The target is a YlxR family protein from Tessaracoccus.

Target sequence: MPQRRCIGCCQSDEQSSLVRLVRRDGVVIEATAPRLDGRGAYLHPECARIVLERKAIPRAFRGAEPSAELGHLLQAMSE

Starting nanobody, numbered sequentially along the chain: QVQLVETGGGLVQAGGSLRLSCVASGGSLSIKAVGWFRQAPGKERDFVAGINKSGGSTYYQDSVKGRFTISRDNAKNTVYLQMNSLKPEDTAVYYCKALLKSYSDGVGFRFVWGRGTLVTVSS

Co-folded model of the target and the binder:
């Protein structure tokens, strides 16, 4: 089982417990399944609030921001 | 195994209404976050509406705001999209996408896409 570090809490976990993000067309999108090519960053769903508050996604992707749909998804996960 | 199924699509006249349902199944499940998306022929899949875990916050693309309503029934693991005042440009395959927590198979959290349901709005 692959281990990946969450960009929110910085703890490692099984990839099956994490949301995968990639950069596409200048924005960051969710790409957990199917897995798209490219360097991935990962987060626990429970860490969505911290990820948004700390701007962890632009930090992980050289300044790229979430797409509108990813932004809505992160907001929904953070409730 | 965990799956997500849309129902309620069909052919409808412009101005009409349809209610789509998205039901999660495949063991002991909890739906966390849900969005509806649509893909018209020859176009990319586009966001339509989203709802948070508690149901207290909803989000809509501007073109459907005021006409579509997303809601959820957590007891039934079901999310709905009520589509009113339908227009020919709403013609598309509608997909739900949900973050699910499975308690029964060791997989944990995962995003699942539904298989889609076709909505055709004739003029």
């Amino acid at each position: 089982m692959p281990q990946r570090r969450c960009i929110g809490c910085c703890q490692s976990d099984e990839q099956s417990s994490l949301v995968r993000l990639v950069r596409r067309d200048g924005v960051v999108i969710e790409a957990t399944a199917p897995r798209l090519d490219g360097r991935g960053a990962y987060l626990h769903p429970e860490c969505a609030r911290i990820v948004l508050e700390r701007k962890a996604i632009p930090r992980a992707f050289r300044g790229a921001e979430p797409s509108a749909e990813l932004g809505h998804l992160l907001q929904a996960m953070s409730e | 195994q965990v799956q997500l199924v849309e129902t309620g699509g069909g052919l409808v006249q412009a101005g009409g209404s349809l209610r789509l349902s998205c039901v999660a199944s495949g063991g002991s499940l909890s739906i966390k976050a849900v969005g509806w998306f649509r893909q018209a022929p020859g176009k990319e899949r586009d966001f339509v509406a989203g709802i948070n875990k508690s149901g207290g916050s909803t989000y809509y693309q501007d073109s459907v705001k005021g006409r579509f309503t997303i809601s959820r029934d957590n007891a039934k693991n079901t999310v709905y999209l009520q589509m009113n005042s339908l227009k020919p440009e709403d013609t598309a395959v509608y997909y739900c996408k949900a973050l699910l927590k499975s308690y029964s198979d060791g997989v944990g959290f995962r995003f699942v896409w539904g298989r889609g349901t076709l909505v055709t709005v004739s003029s």

All structures and binding effects here are computed rather than measured, and may be mistaken.

## Position 111

Q: How would F111N change the binder's engagement with the target?

A: It is predicted to weaken engagement, so the starting design remains the template. The binder's F111, in CDR3, rests against target V19, E30 and L73. Small, polar asparagine probably cannot cover this largely nonpolar patch, and the candidate has no reliable pose.

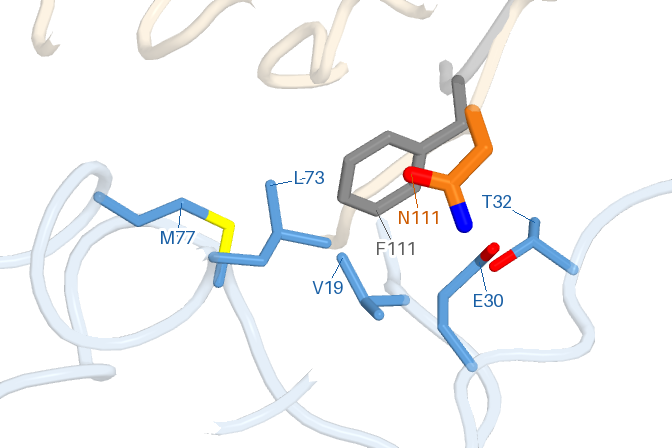
F111N overlaid on the template's pose near target V19, E30 and L73, with the old side chain gray, the new one orange and target residues blue. These views use one predicted model apiece and draw its polar contacts as dashes; the text counts only contacts that most of the models share.

## Positions 51 and 59

Q: Are I51M and Y59Q changes I'd regret ordering?

A: Not really; predicted binding is about the same, and the template stays. In CDR2, residue 51 only grazes target A76 either way. Glutamine keeps tyrosine's packing on target Q75 and adds a hydrogen bond to its backbone, with no evident net benefit.

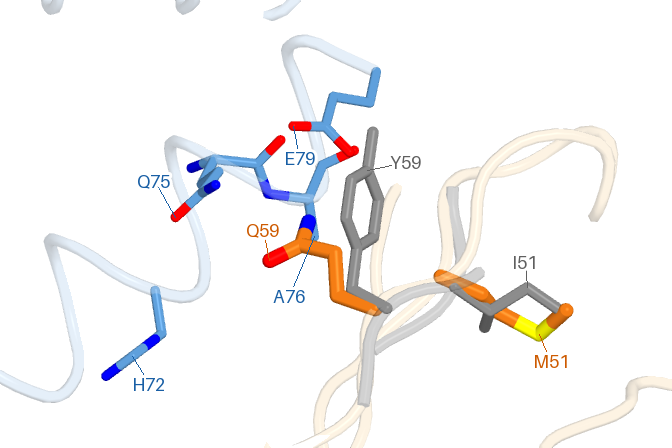
I51M and Y59Q near target Q75 and A76, with the old binder overlaid on the new pose.

## Positions 52 and 109

Q: Do N52R and F109E disrupt the binder's association with the target?

A: Yes, the model expects disruption, and neither is kept. The binder's N52 (CDR2) packs on target A76 and hydrogen-bonds to E79, while its F109 (CDR3) lies on target P45. No dependable pose emerges; either a bulkier residue 52 or a charge against the proline could be responsible.

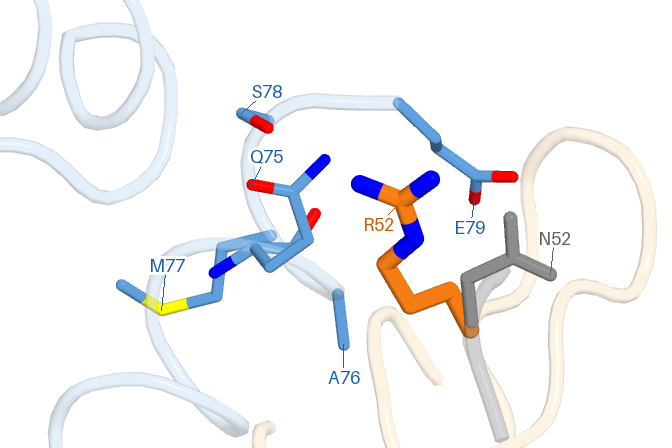
N52R overlaid on the template's pose near target A76 and E79.

## Positions 53 and 111

Q: What would K53R with F111Y do to engagement?

A: Predicted engagement weakens, and the template stands. The binder's K53 (CDR2) hardly reaches target E79, whereas its F111 sits on target V19, E30 and L73. Tyrosine's hydroxyl may fit poorly there, but with paired changes and an uncertain pose, that is conjecture.

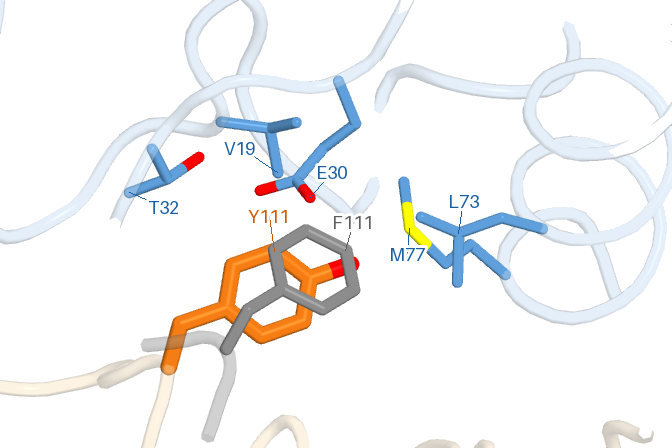
F111Y near target V19, E30 and L73.

## Positions 54 and 99

Q: Would I regret ordering S54I with L99D?

A: Probably; computed binding gets worse, so both are dropped. Isoleucine cannot make the side-chain hydrogen bond from the binder's S54 (CDR2) to target E79. Aspartate puts a charge where the binder's L99 (CDR3) meets nonpolar target P45 and M77. Either might explain why no convincing pose appears.

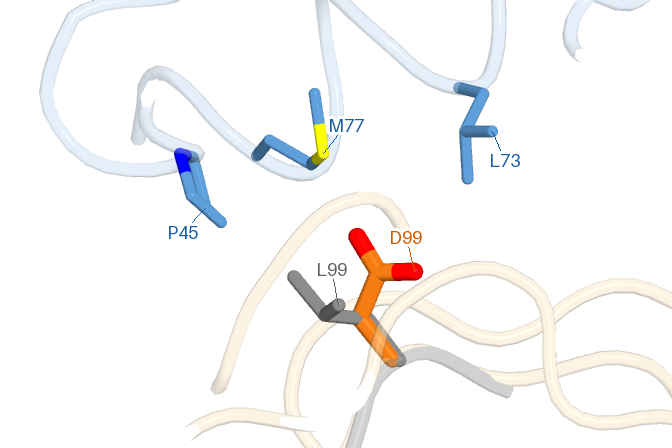
L99D overlaid on the template's pose near target P45 and M77.

## Position 109

Q: Does F109L disrupt association?

A: No, predicted association is greatly promoted, and this candidate becomes the template. Phenylalanine packs on target P45; leucine keeps that contact, adds target S17 and L18, and forms a backbone-to-backbone hydrogen bond with target S16. The smaller hydrophobic residue may let CDR3 settle closer. The binder's N52 also gains a hydrogen bond to the backbone of target S78.

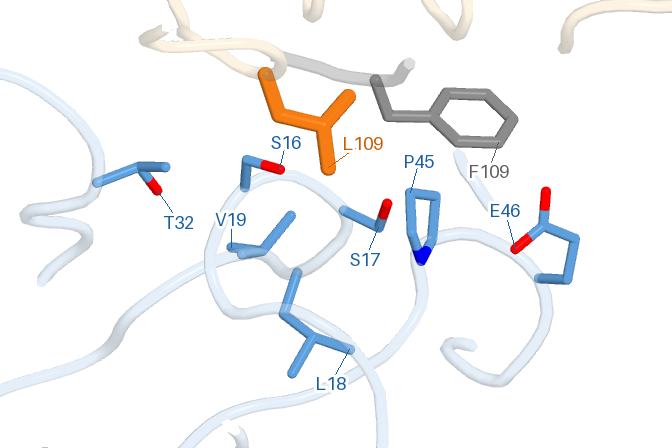
F109L near target S16, S17, L18 and P45.

## Positions 59 and 99

Q: How would Y59L and L99I affect engagement?

A: They weaken it in the prediction and are not kept. Residue 59 still packs on target Q75. In this template the binder's L99 spans target V19, P45 and M77, but isoleucine retains only M77. Branching nearer the backbone may spoil the fit, though Y59L could contribute too.

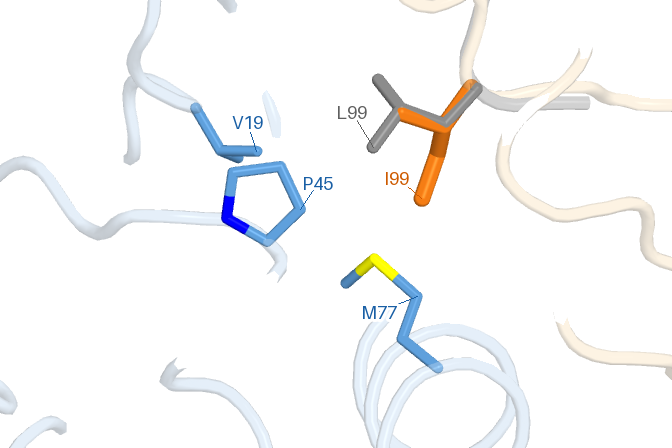
L99I near target V19, P45 and M77.

## Positions 51 and 97

Q: Is I51N with K97R an order I'd regret?

A: Probably; predicted binding gets far worse, and the template stays. The binder's I51 only brushes target A76, while its K97 (CDR3) forms a salt bridge with target E69 and packs on L73. Arginine's broader tip may not fit, or asparagine may unsettle CDR2. Without a trustworthy pose, the cause remains open.

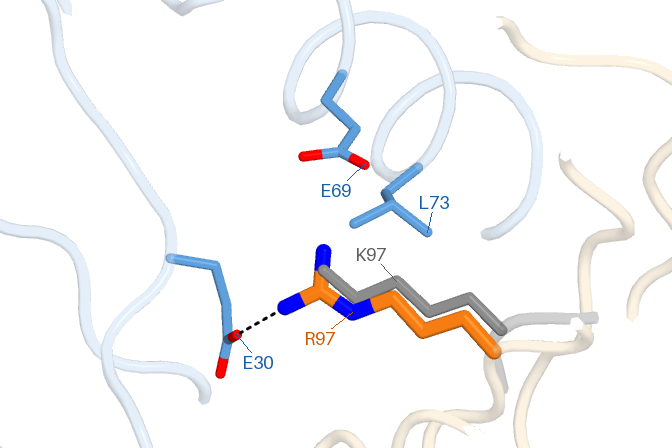
K97R near target E30, E69 and L73.

## Positions 52 and 57

Q: Do N52H and S57K disrupt association?

A: Yes, severely, according to the model, so both are discarded. The binder's N52 hydrogen-bonds to the backbone of target S78, and its S57 (CDR2) skims target S78 and E79. The candidate cannot be placed reliably. Histidine's ring may crowd the site, although lysine's effect cannot be separated.

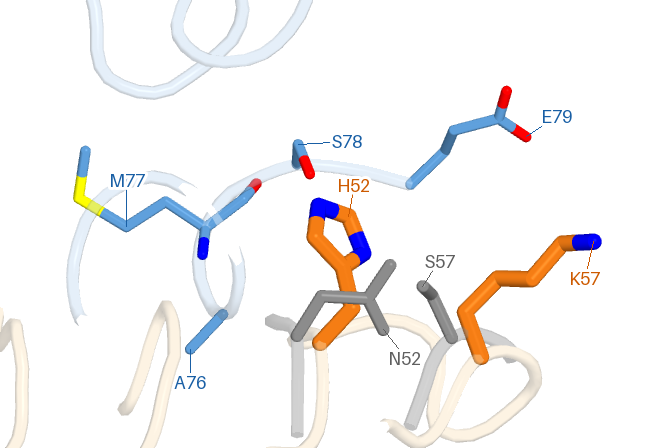
N52H and S57K near target S78 and E79.

## Positions 33, 109 and 110

Q: How would A33V, L109F and R110Q change engagement?

A: They are predicted to strengthen it, giving a new template. In CDR1, valine extends alanine's contact with target M77 to L73 and A76, plausibly filling space along the helix. The restored F109 loses the backbone bond to target S16 but packs on target S17, L18, V19 and P45. Residue 110 (CDR3) stays marginal, near target A33. No single change can take the credit.

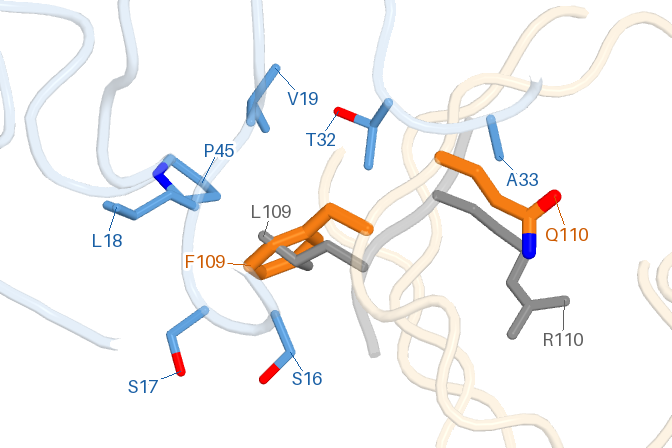
L109F and R110Q near target S17, L18, V19, A33 and P45.

## Positions 35 and 57

Q: Would I regret ordering G35R with S57R?

A: Probably; modelled binding worsens, and the template stands. The binder's G35 (CDR1) scarcely meets target L73; arginine packs there and forms salt bridges with target E30 and E69. R57 trades serine's bond to the backbone of target E79 for a salt bridge. However, the pose shifts, and the binder's F37, F47 and Y59 lose target L73, H72 and Q75, respectively. The new charge pairs apparently do not repay that packing.

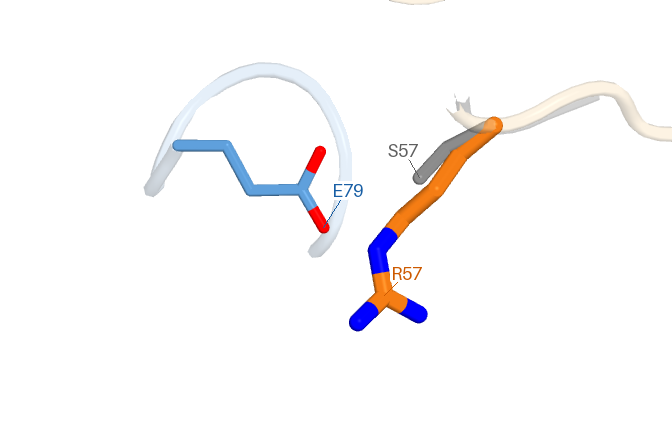
S57R beside target E79, with the old binder overlaid on the new pose.

## Positions 33 and 111

Q: Do V33F and F111L disrupt association?

A: Yes, predicted association suffers greatly, and neither is kept. The binder's V33 nestles against target L73, A76 and M77, whereas phenylalanine only grazes A76. Leucine at 111 keeps target E30 and L73 but loses L70. The pose moves, suggesting too much bulk at 33, too little at 111, or both.

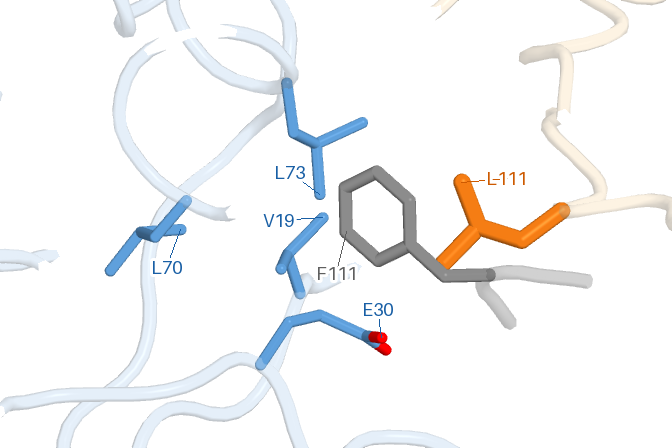
F111L near target E30, L70 and L73.

## Positions 107 and 109

Q: What would V107Q and F109S do to engagement?

A: They weaken it sharply in the model, so the template stays. The binder's V107 (CDR3) lies just at the edge of target T32 and A33, while its F109 covers target S17, L18, V19 and P45. No reliable pose results, and losing that hydrophobic cover seems the likelier cause.

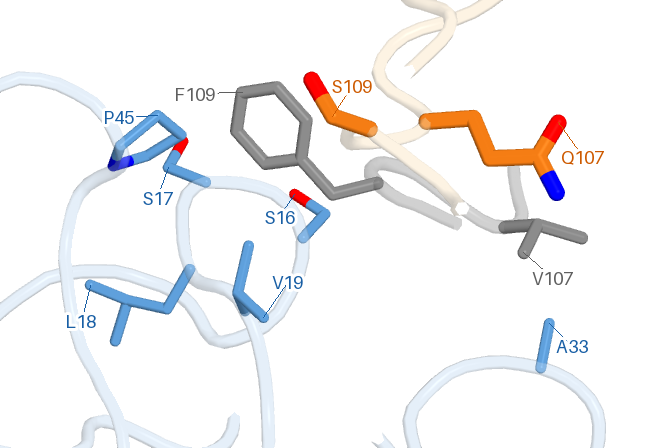
V107Q and F109S overlaid on the template's pose near target S17, V19, A33 and P45.

## Positions 57 and 101

Q: Are S57R and K101R changes I'd regret ordering?

A: No, predicted binding improves, and both enter the template. The contacts do not explain why: residue 57 gives up its hydrogen bond and packing with target E79 and approaches the like-charged target R49, while residue 101 (CDR3) remains barely in reach of target S16 and S17. The result does point toward G35R as the problem in the earlier S57R pairing.

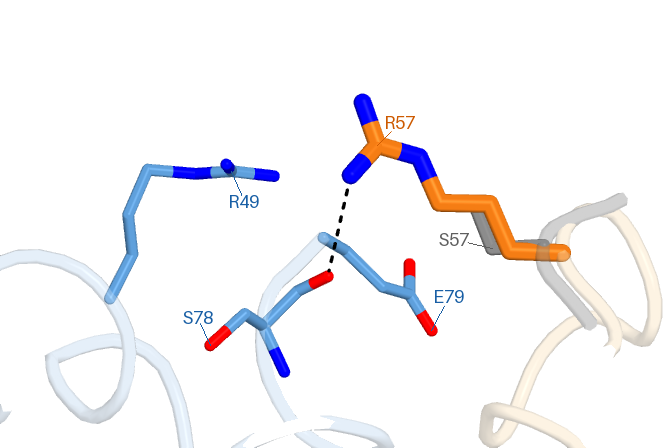
S57R near target R49, S78 and E79.

## Positions 59 and 106

Q: Do Y59R and G106R disrupt association?

A: No, they are predicted to promote it, and both are carried forward. The binder's Y59 now packs on target A76; arginine instead hydrogen-bonds to target H72 and lies along Q75 and E79, where its length and positive charge may suit the acidic chain end. Residue 106 (CDR3) only skims target S16 either way. This suggests Y59R matters more, though it is not tested alone.

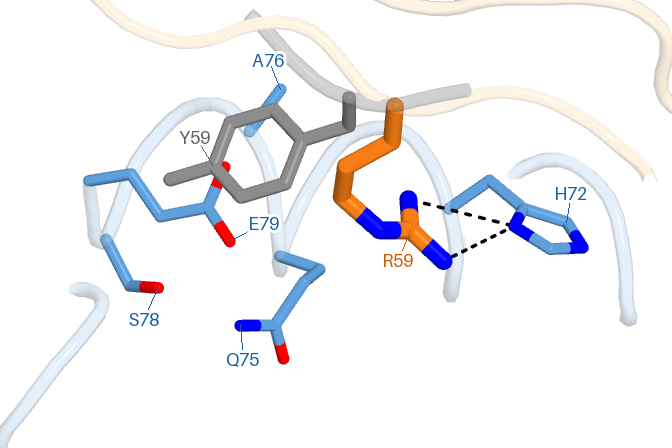
Y59R near target H72, Q75, A76 and E79.

## Position 52

Q: How would N52Y change engagement?

A: Predicted engagement is far weaker, and the template is retained. The binder's N52 packs on target E79 and hydrogen-bonds to its backbone; tyrosine yields no credible pose. As with arginine and histidine here, a larger side chain probably cannot reproduce asparagine's close polar fit.

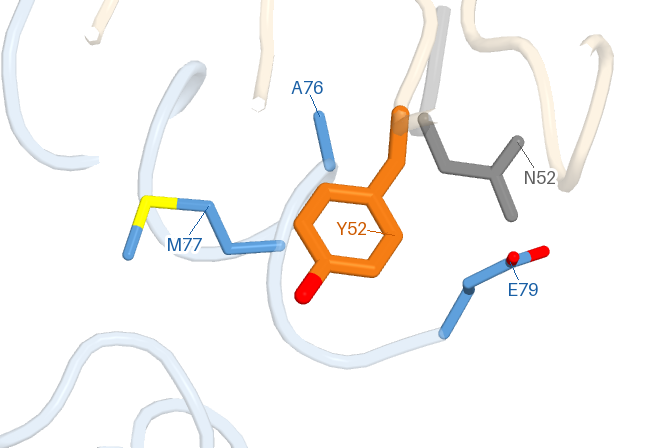
N52Y near target A76, M77 and E79.

## The resulting design

The best design carries A33V, S57R, Y59R, K101R, G106R and R110Q, with position 109 back to phenylalanine. It is predicted to bind far better than the start, with a confidently modelled interface.

Final sequence: QVQLVETGGGLVQAGGSLRLSCVASGGSLSIKVVGWFRQAPGKERDFVAGINKSGGRTRYQDSVKGRFTISRDNAKNTVYLQMNSLKPEDTAVYYCKALLRSYSDRVGFQFVWGRGTLVTVSS

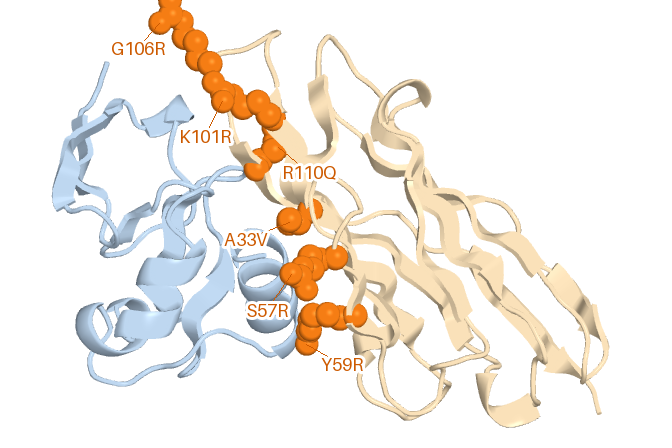
The whole final complex, with the target pale blue, the binder pale orange and side chains that differ from the start as orange spheres.

## What this target wants

The predictions favor a hydrophobic core. From CDR3, the binder's F111 covers target V19, E30, L70 and L73, its L99 meets target P45 and M77, and leucine or phenylalanine at 109 lies on target S17 and P45. Along the target's last helix, they favor a small hydrophobic residue such as valine at binder position 33 and lysine at 97, supported by framework F37 and W113 on target E69 and F47 on target H72.

Near target E79, the favored binder has a compact asparagine at 52 and arginines at 57 and 59, though these arginines are tested only alongside other changes.

The predictions argue against polar or charged replacements at binder positions 99, 109 and 111, added bulk at 52 and probably at 33 and 35, and salt bridges gained at the expense of helix packing.